# Side-chain swaps in a minibinder against an Mce-associated membrane protein

A tryptophan, set in a helix among nonpolar neighbours, was the most distinctive residue of the site on the target, an Mce-associated membrane protein from Pseudonocardiaceae. Polar helical residues and a stretch of strands completed the surface.

Target sequence: MLGVAAVVVAAGFAGWSGWTWWDADQTAAREAALDSGRRAIATFNTLDYRRIDEGLDRWQRVSTGALTDELRQTGEGSRKQIEQAKTVTEGRVLDAAITEFDPPRATVIAAVEIVVTPDGGQPVTKRSRMRAELVRTDTGWKVGALGQIPAGAV

Starting binder sequence: SIRETLKPFIAQLKEIRRSGRSPSFLFMHMLIASPELSEELVIAFIEFWNSRPTEEVLSMSEEEILEAFERFLEARR

Predicted complex (target, then binder):
């Protein structure tokens, strides 16, 4: 009688402990995706025209899949515009949230402050809303797709 | 001017559209590289560009696209 009661209690505790560990692990994975998305979005909004190659390389390192190919091609094609603009741009994520979390995929939206400083000019502060589609890779969460969110869109 | 700032981006957007690539990264460049392009203007241009059929925009000159965008902005007022 006592042996059966002890087995039932142990099985119930093991099941509850497994659930709480799984829940904590899902929470940690979610927070890692959010942190990675936040950092990647800031990176994509940061570029110094004097060090374009370093900036484009950082953008490629936070991306994966078809986006990495797009960054390589578009970055080379737009180099002249960046050099002619003579801007130093810094991006800061003001707020971010996960809108979908289904590993190995996640979606992050963010409000971004972008400060564009032309050479010898006054900084211009911009605000943008961005959506990043993340993919879990063996080296971490990376951005597979990126886009602007119009002000009226949800 | 805003027209002259947009014109090189439109040329690249046509090439991207012709090749079937995603324009998302170039839209971000418009925002981060050009202090004269406000976030509202860039978002409006994205909406305009995505609303147009590929054959339409590829058949238009850059000036025609700019004129169409200006009409799009007027309609939003």
């Amino acid at each position: 009688m006592l042996g059966v009661a002890a087995v039932v209690v142990a099985a119930g505790f093991a099941g509850w402990s497994g659930w709480t560990w799984w829940d904590a692990d899902q929470t940690a994975a979610r927070e890692a995706a959010l942190d990675s998305g936040r950092r990647a979005i800031a990176t994509f909004n940061t570029l110094d025209y004097r060090r374009i190659d370093e900036g484009l390389d950082r953008w490629q390192r936070v991306s994966t899949g078809a986006l990495t190919d797009e960054l390589r091609q578009t970055g080379e094609g737009s180099r002249k515009q960046i050099e002619q603009a003579k801007t130093v741009t810094e991006g800061r994520v003001l707020d971010a949230a996960i809108t979908e979390f289904d590993p190995p995929r996640a979606t992050v939206i963010a409000a971004v402050e972008i400060v564009v400083t032309p050479d010898g000019g006054q900084p211009v502060t911009k605000r943008s809303r961005m959506r990043a589609e993340l993919v879990r890779t063996d080296t971490g969460w990376k951005v597979g797709a990126l886009g602007q969110i119009p002000a009226g869109a949800v | 001017s805003i027209r002259e700032t947009l014109k090189p981006f439109i040329a690249q957007l046509k090439e991207i559209r012709r090749s079937g690539r995603s324009p998302s990264f170039l839209f971000m460049h418009m925002l981060i590289a050009s202090p004269e392009l406000s976030e509202e203007l860039v978002i409006a241009f994205i909406e305009f560009w995505n609303s147009r059929p590929t054959e339409e925009v590829l058949s238009m000159s850059e000036e025609e696209i700019l004129e169409a965008f200006e009409r799009f902005l007027e309609a939003r007022r």

The 77-residue binder laid its second helix against this tryptophan, target Trp59. Its first helix met target Ser78 and Gln81, while the loop after the second helix followed the target's strands. All structures and outcomes described here were computed, and none was measured in an experiment.

Each candidate was made from and compared with the template, the best design so far, and its swaps were carried forward only if it ranked higher.

## 1. Glu47 to Met

Binder Glu47, in the third helix, only grazed target Pro150. Swapping it for Met left predicted binding about the same. Methionine found no lasting contact, suggesting that the position was too peripheral to matter much.

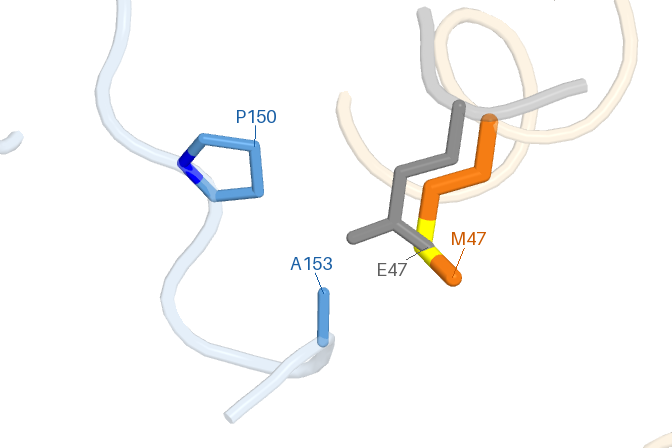
Glu47 to Met near target Pro150 and Ala153, with the old side chain gray, the new one orange and target residues blue. Dashes in these pictures mark polar contacts in a single prediction; the text counts only contacts that most of the models share.

## 2. Phe25 to Met

In the second helix, binder Phe25 rested against target Phe44, Trp59, Glu70, Leu71 and Thr74. Met was predicted to strengthen binding and entered the template. It kept the backbone hydrogen bond to Glu70 and the packing against Phe44, Trp59 and Leu71, and also reached target Leu67 and Leu146. A flexible chain probably fitted this nonpolar pocket better than a rigid ring.

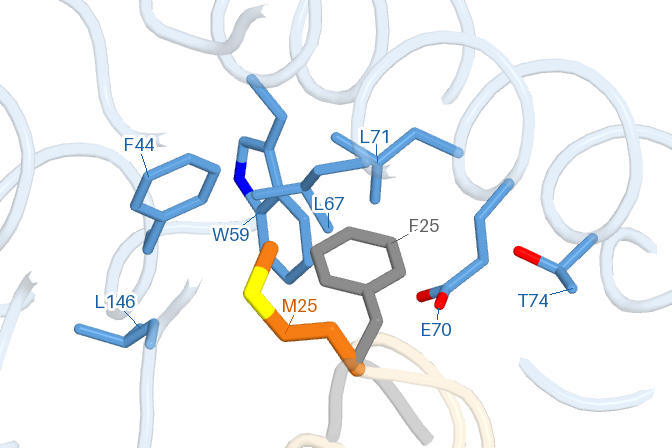
Phe25 to Met among target Phe44, Trp59, Leu67, Leu71 and Leu146.

## 3. Ser22 to Gln

Binder Ser22, in the loop before the second helix, had no stable target contact. The Gln candidate was predicted to bind about equally well. Glutamine also found no partner, although the pose shifted and binder Met25 lost target Leu71.

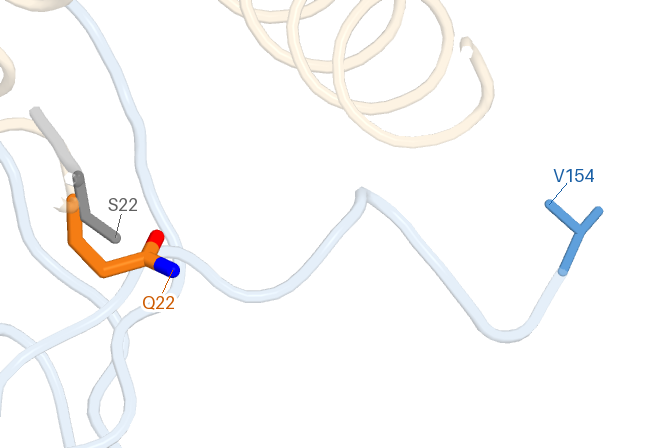
Ser22 to Gln, shown with target Val154.

## 4. Leu26 to Ala and Met30 to Tyr

In the second helix, binder Leu26 brushed target Thr74 and Ser78, while Met30 made no consistent contact. Together the swaps were predicted to weaken binding greatly, and no reliable pose emerged. The binder's own packing may have suffered, but neither swap was tested alone.

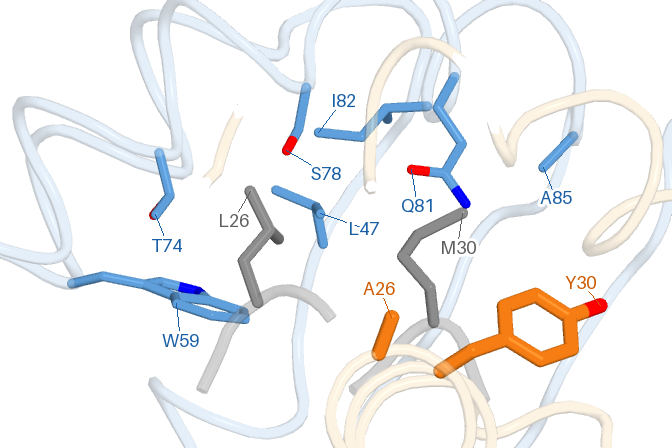
Leu26 to Ala and Met30 to Tyr, overlaid on the template's pose near target Trp59, Thr74 and Ser78.

## 5. Leu37 to Arg

The backbone of binder loop residue Leu37 formed a hydrogen bond with target Lys126. With Arg, the candidate was predicted to bind far worse and could not be placed with confidence. A positive charge near lysine, or the loss of a nonpolar support for the loop, could have been responsible.

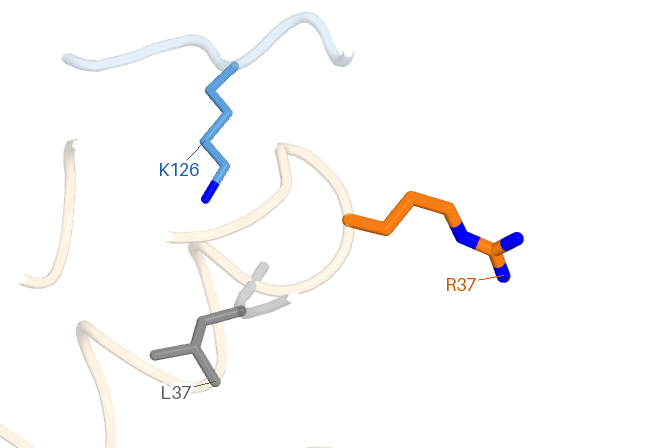
Leu37 to Arg, overlaid on the template's pose beside target Lys126.

## 6. Gln12 to Phe

Binder Gln12, in the first helix, hydrogen-bonded to target Gln81. Phe was predicted to weaken binding. The ring merely skimmed target Ser78 and Gln81, apparently giving up a polar interaction for little packing.

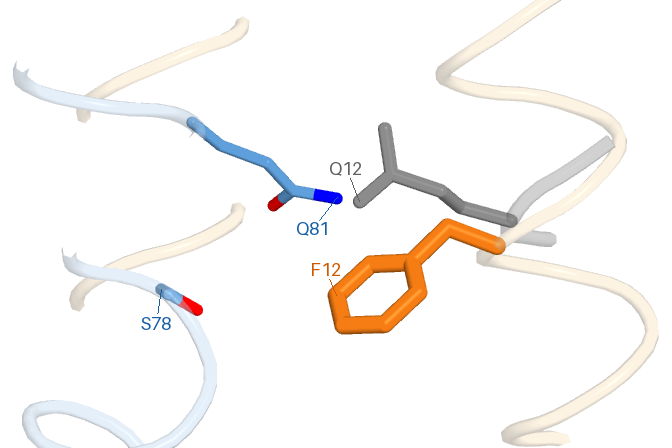
Gln12 to Phe beside target Ser78 and Gln81.

## 7. Met28 to Gln

Binder Met28, in the second helix, only lightly touched target Gln148 in the template. The Gln candidate was predicted to bind better and became the template. Its amide hydrogen-bonded to target Asn45, Gln148 and the backbone of Phe44, while the side chain lay against Trp59 and Leu146. Glutamine probably satisfied polar groups at the pocket's edge that methionine could not.

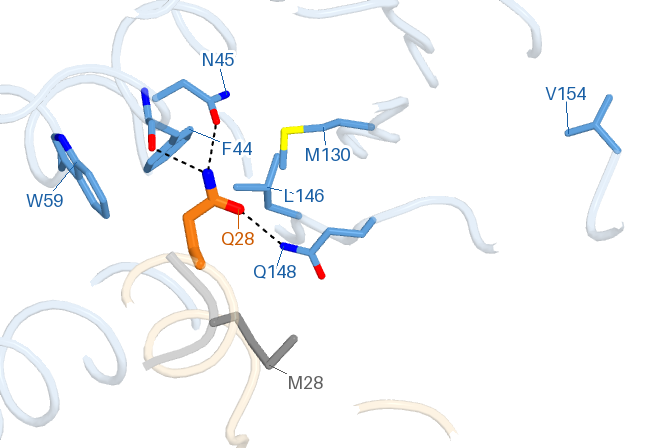
Met28 to Gln among target Phe44, Asn45, Trp59, Leu146 and Gln148.

## 8. Arg21 to Tyr and Pro35 to Ile

Both binder residues sat in loops, Arg21 hydrogen-bonding to target Gln73 and Pro35 nestling against target Val116, Pro118 and Val124. The pair of swaps was predicted to weaken binding sharply. In a shifted pose, Tyr21 leaned on target Glu70 and Gln73 without the hydrogen bond, and Ile35 scarcely reached target Lys126. Either loss could have unseated the binder.

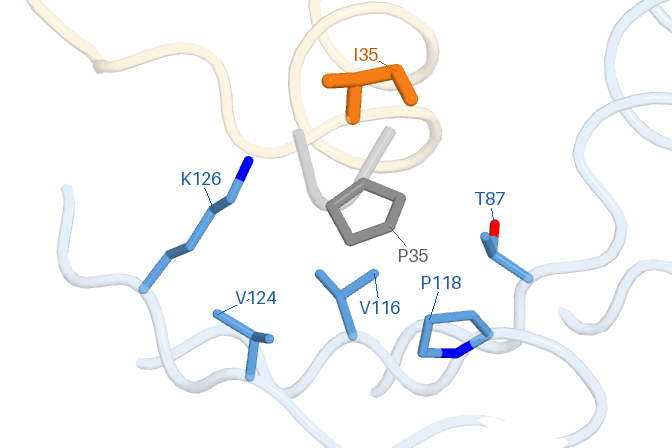
Pro35 to Ile near target Val116, Pro118, Val124 and Lys126.

## 9. His29 to Thr and Ala33 to Tyr

In the second helix, binder His29 touched target Trp59 and Ile82 and hydrogen-bonded to Ser78, while the backbone of binder Ala33 bonded to target Thr87. This candidate was predicted to bind worse. Thr29 made only faint contacts, and Tyr33 lay against target Leu47 and Ile82. The lost hydrogen bonds may have outweighed the new packing, though the swaps' effects could not be separated.

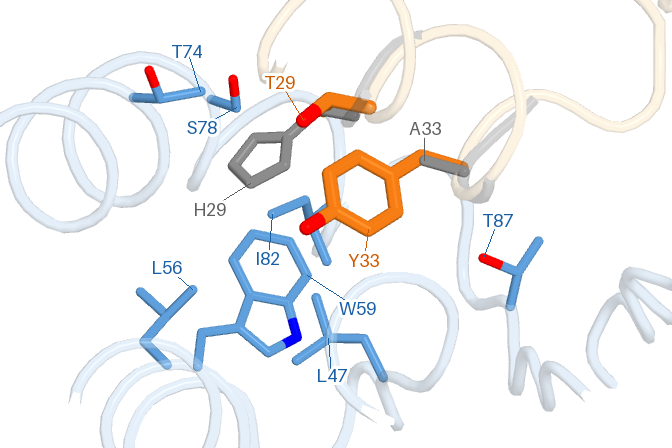
His29 to Thr and Ala33 to Tyr near target Leu47, Trp59, Ser78, Ile82 and Thr87.

## 10. Leu26 to Thr and Gln28 to Thr

Binder Leu26 rested on target Thr74, and binder Gln28 bonded to target Phe44, Asn45 and Gln148. Threonine at both positions was predicted to weaken binding greatly. The binder moved, leaving Thr26 with glancing contacts and Thr28 with none that persisted. Threonine was probably too short to replace the glutamine, although the swap at 26 may also have contributed.

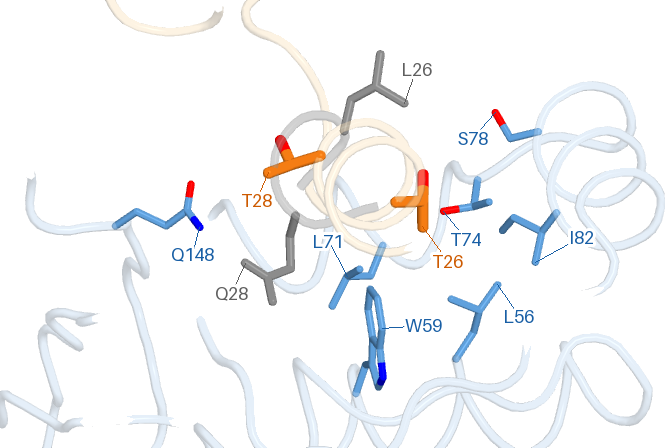
Leu26 to Thr and Gln28 to Thr near target Trp59, Thr74 and Gln148.

## 11. Ala33 to Ile

Binder Ala33 met target Thr87 through a backbone hydrogen bond. Predicted binding was essentially unchanged with Ile, so the template stood. Isoleucine kept that bond and added packing against target Ile82, but losses elsewhere, including the bond from binder Ser24 to target Glu70, may have offset the gain.

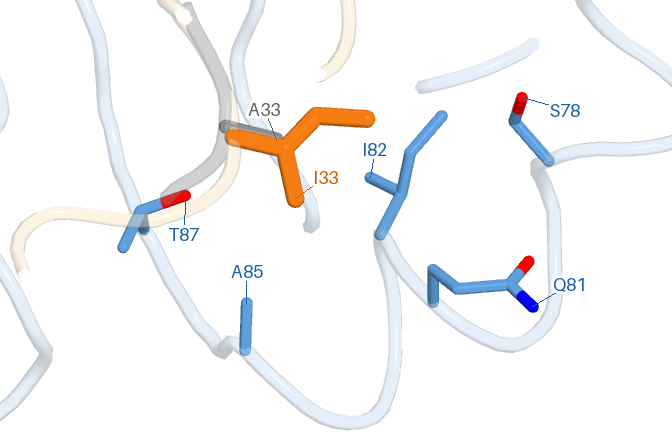
Ala33 to Ile near target Ile82 and Thr87.

## 12. Gln28 to Asn

Binder Gln28 combined its hydrogen bonds with packing against target Trp59 and Leu146. Shortening it to Asn was predicted to weaken binding. Asparagine still bonded to target Phe44 and Gln148 but lost Asn45 and the packing, suggesting that reach mattered as well as the amide.

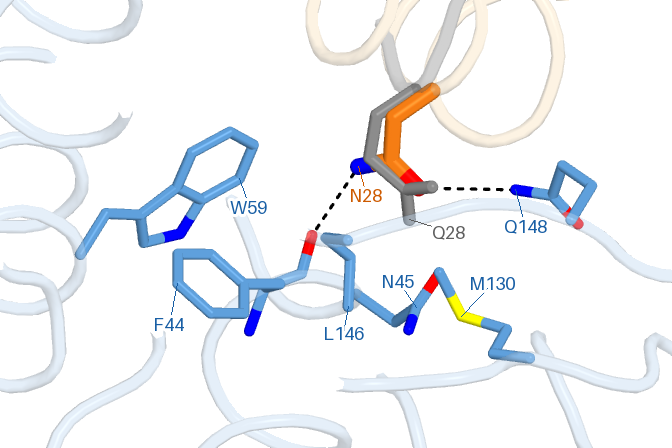
Gln28 to Asn among target Phe44, Asn45, Trp59 and Gln148.

## 13. Ala33 to Ile and Glu39 to Thr

Binder Ala33 bonded to target Thr87, and binder Glu39, in the third helix, lay against target Ser128. The candidate was predicted to bind better, and both swaps entered the template. Ile33 again reached target Ile82, while Thr39 touched target Arg127 and Ser128 and hydrogen-bonded to the Arg127 backbone. Since Ile33 alone had made little difference, the gain probably came from placing a short hydroxyl side chain against the strand, alone or in concert with Ile33.

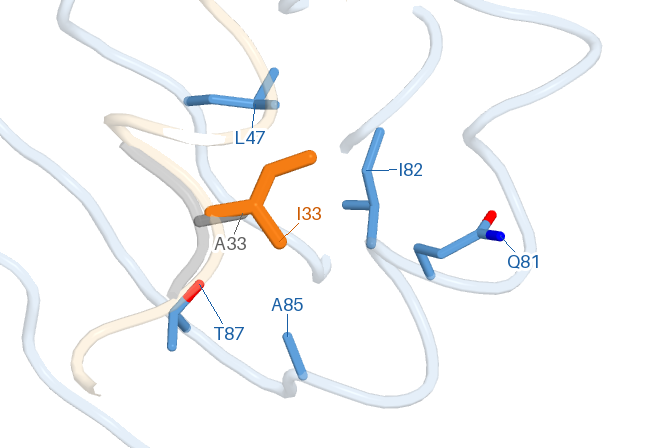
Ala33 to Ile near target Leu47, Ile82 and Thr87.

## 14. Pro8 to Val and Phe27 to Tyr

Binder Pro8, in the first helix, rested on target Gln81, and binder Phe27, in the second, grazed target Gln148. The swaps were predicted to leave binding much as it was. Each new residue repeated its predecessor's contact, which probably explained the tolerance.

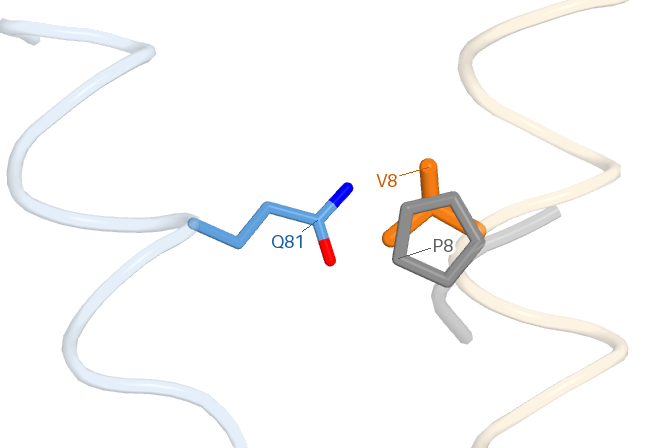
Pro8 to Val beside target Gln81.

## 15. Phe9 to Asp and Leu26 to Ile

Binder Phe9, in the first helix, lay against target Gln81, and binder Leu26 against target Thr74. This candidate was predicted to bind far worse and had no dependable pose. Exchanging a ring for a charge, or branching a side chain next to the helical backbone, might have disturbed the binder's fold.

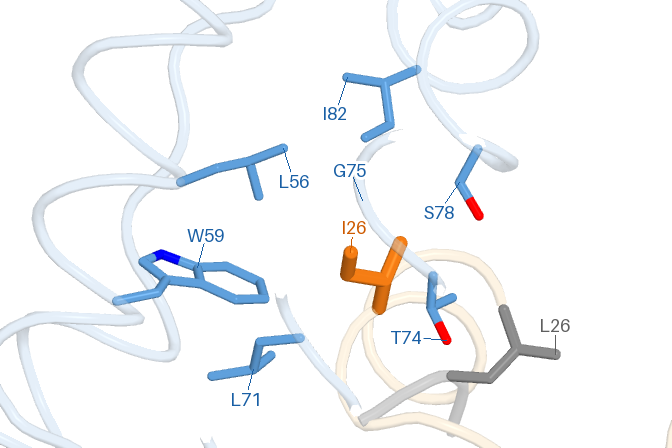
Leu26 to Ile near target Trp59, Thr74 and Ser78.

## 16. Met25 to Phe and Ile32 to Phe

Binder Met25 filled the nonpolar pocket, while Ile32, further along the helix, touched target Asn45, Leu47, Trp59 and Ile114 and bonded through its backbone to Thr89. The paired phenylalanines were predicted to weaken binding severely. Phe25 stayed in the pocket, but the pose shifted and Phe32 met target Lys126 and Gln148 instead. The ring may have been too bulky at 32, though Phe25 had already ranked below Met.

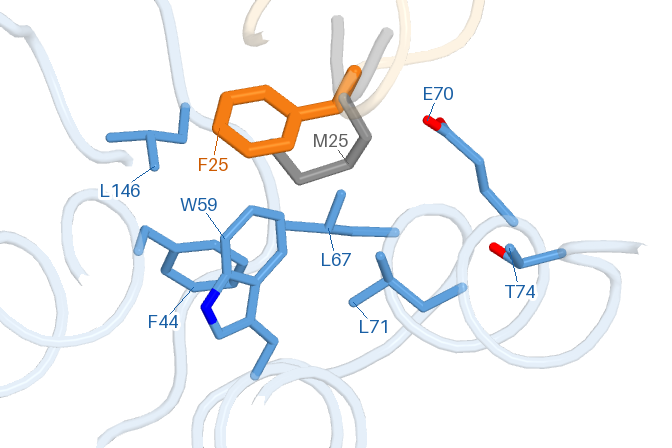
Met25 to Phe among target Phe44, Trp59, Leu67 and Leu146.

## 17. Pro35 to Trp

Binder Pro35 sat against target Thr87, Val116, Pro118 and Val124. With Trp, the candidate was predicted to bind far worse. The binder shifted, and tryptophan left that patch, touching target Ala85 and bonding through its backbone to Lys126. Proline's compact ring probably both fitted the patch and shaped the loop, consistent with Ile also losing these contacts.

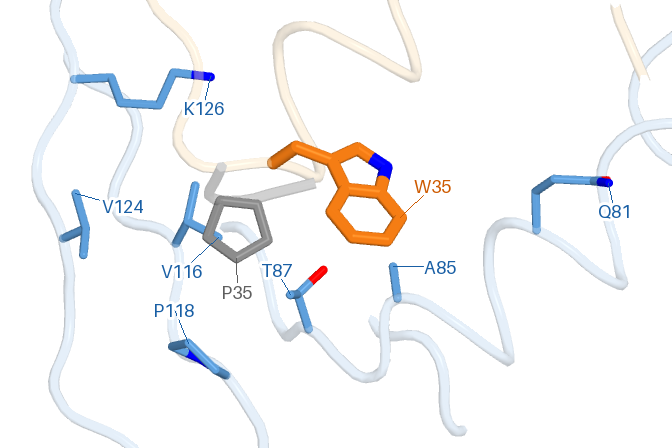
Pro35 to Trp near target Ala85, Val116, Pro118 and Val124.

## What the predictions favored

Candidate 13 was the best design overall, carrying Phe25 to Met, Met28 to Gln, Ala33 to Ile and Glu39 to Thr. It was predicted to bind far better than the start, with a confidently modelled interface.

Final binder sequence: SIRETLKPFIAQLKEIRRSGRSPSMLFQHMLIISPELSTELVIAFIEFWNSRPTEEVLSMSEEEILEAFERFLEARR

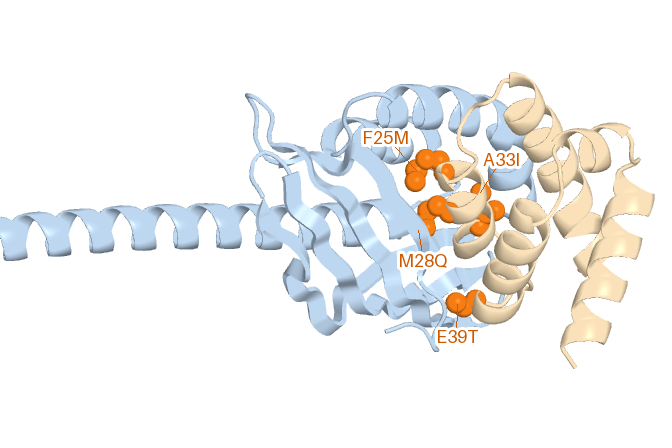
The final complex, with the target pale blue, the binder pale orange and side chains differing from the start as orange spheres.

The binder's second helix carried the core of the interface. There the predictions favored flexible, nonpolar Met25 in the pocket at target Trp59, and the long amide of Gln28 reaching target Phe44, Asn45 and Gln148. Along the target's strands, they favored compact binder Pro35 and hydrogen-bonding Thr39, the latter tested only with Ile33. Polar binder Gln12 suited the surface around target Ser78 and Gln81.

The predictions argued against a shorter side chain at binder position 28, an aromatic ring at 12, 25 or 35, and arginine in place of Leu37. They also favored retaining nonpolar Phe9, Leu26 and Ile32 and hydrogen-bonding Arg21 and His29 in the binder, though that evidence came only from paired swaps.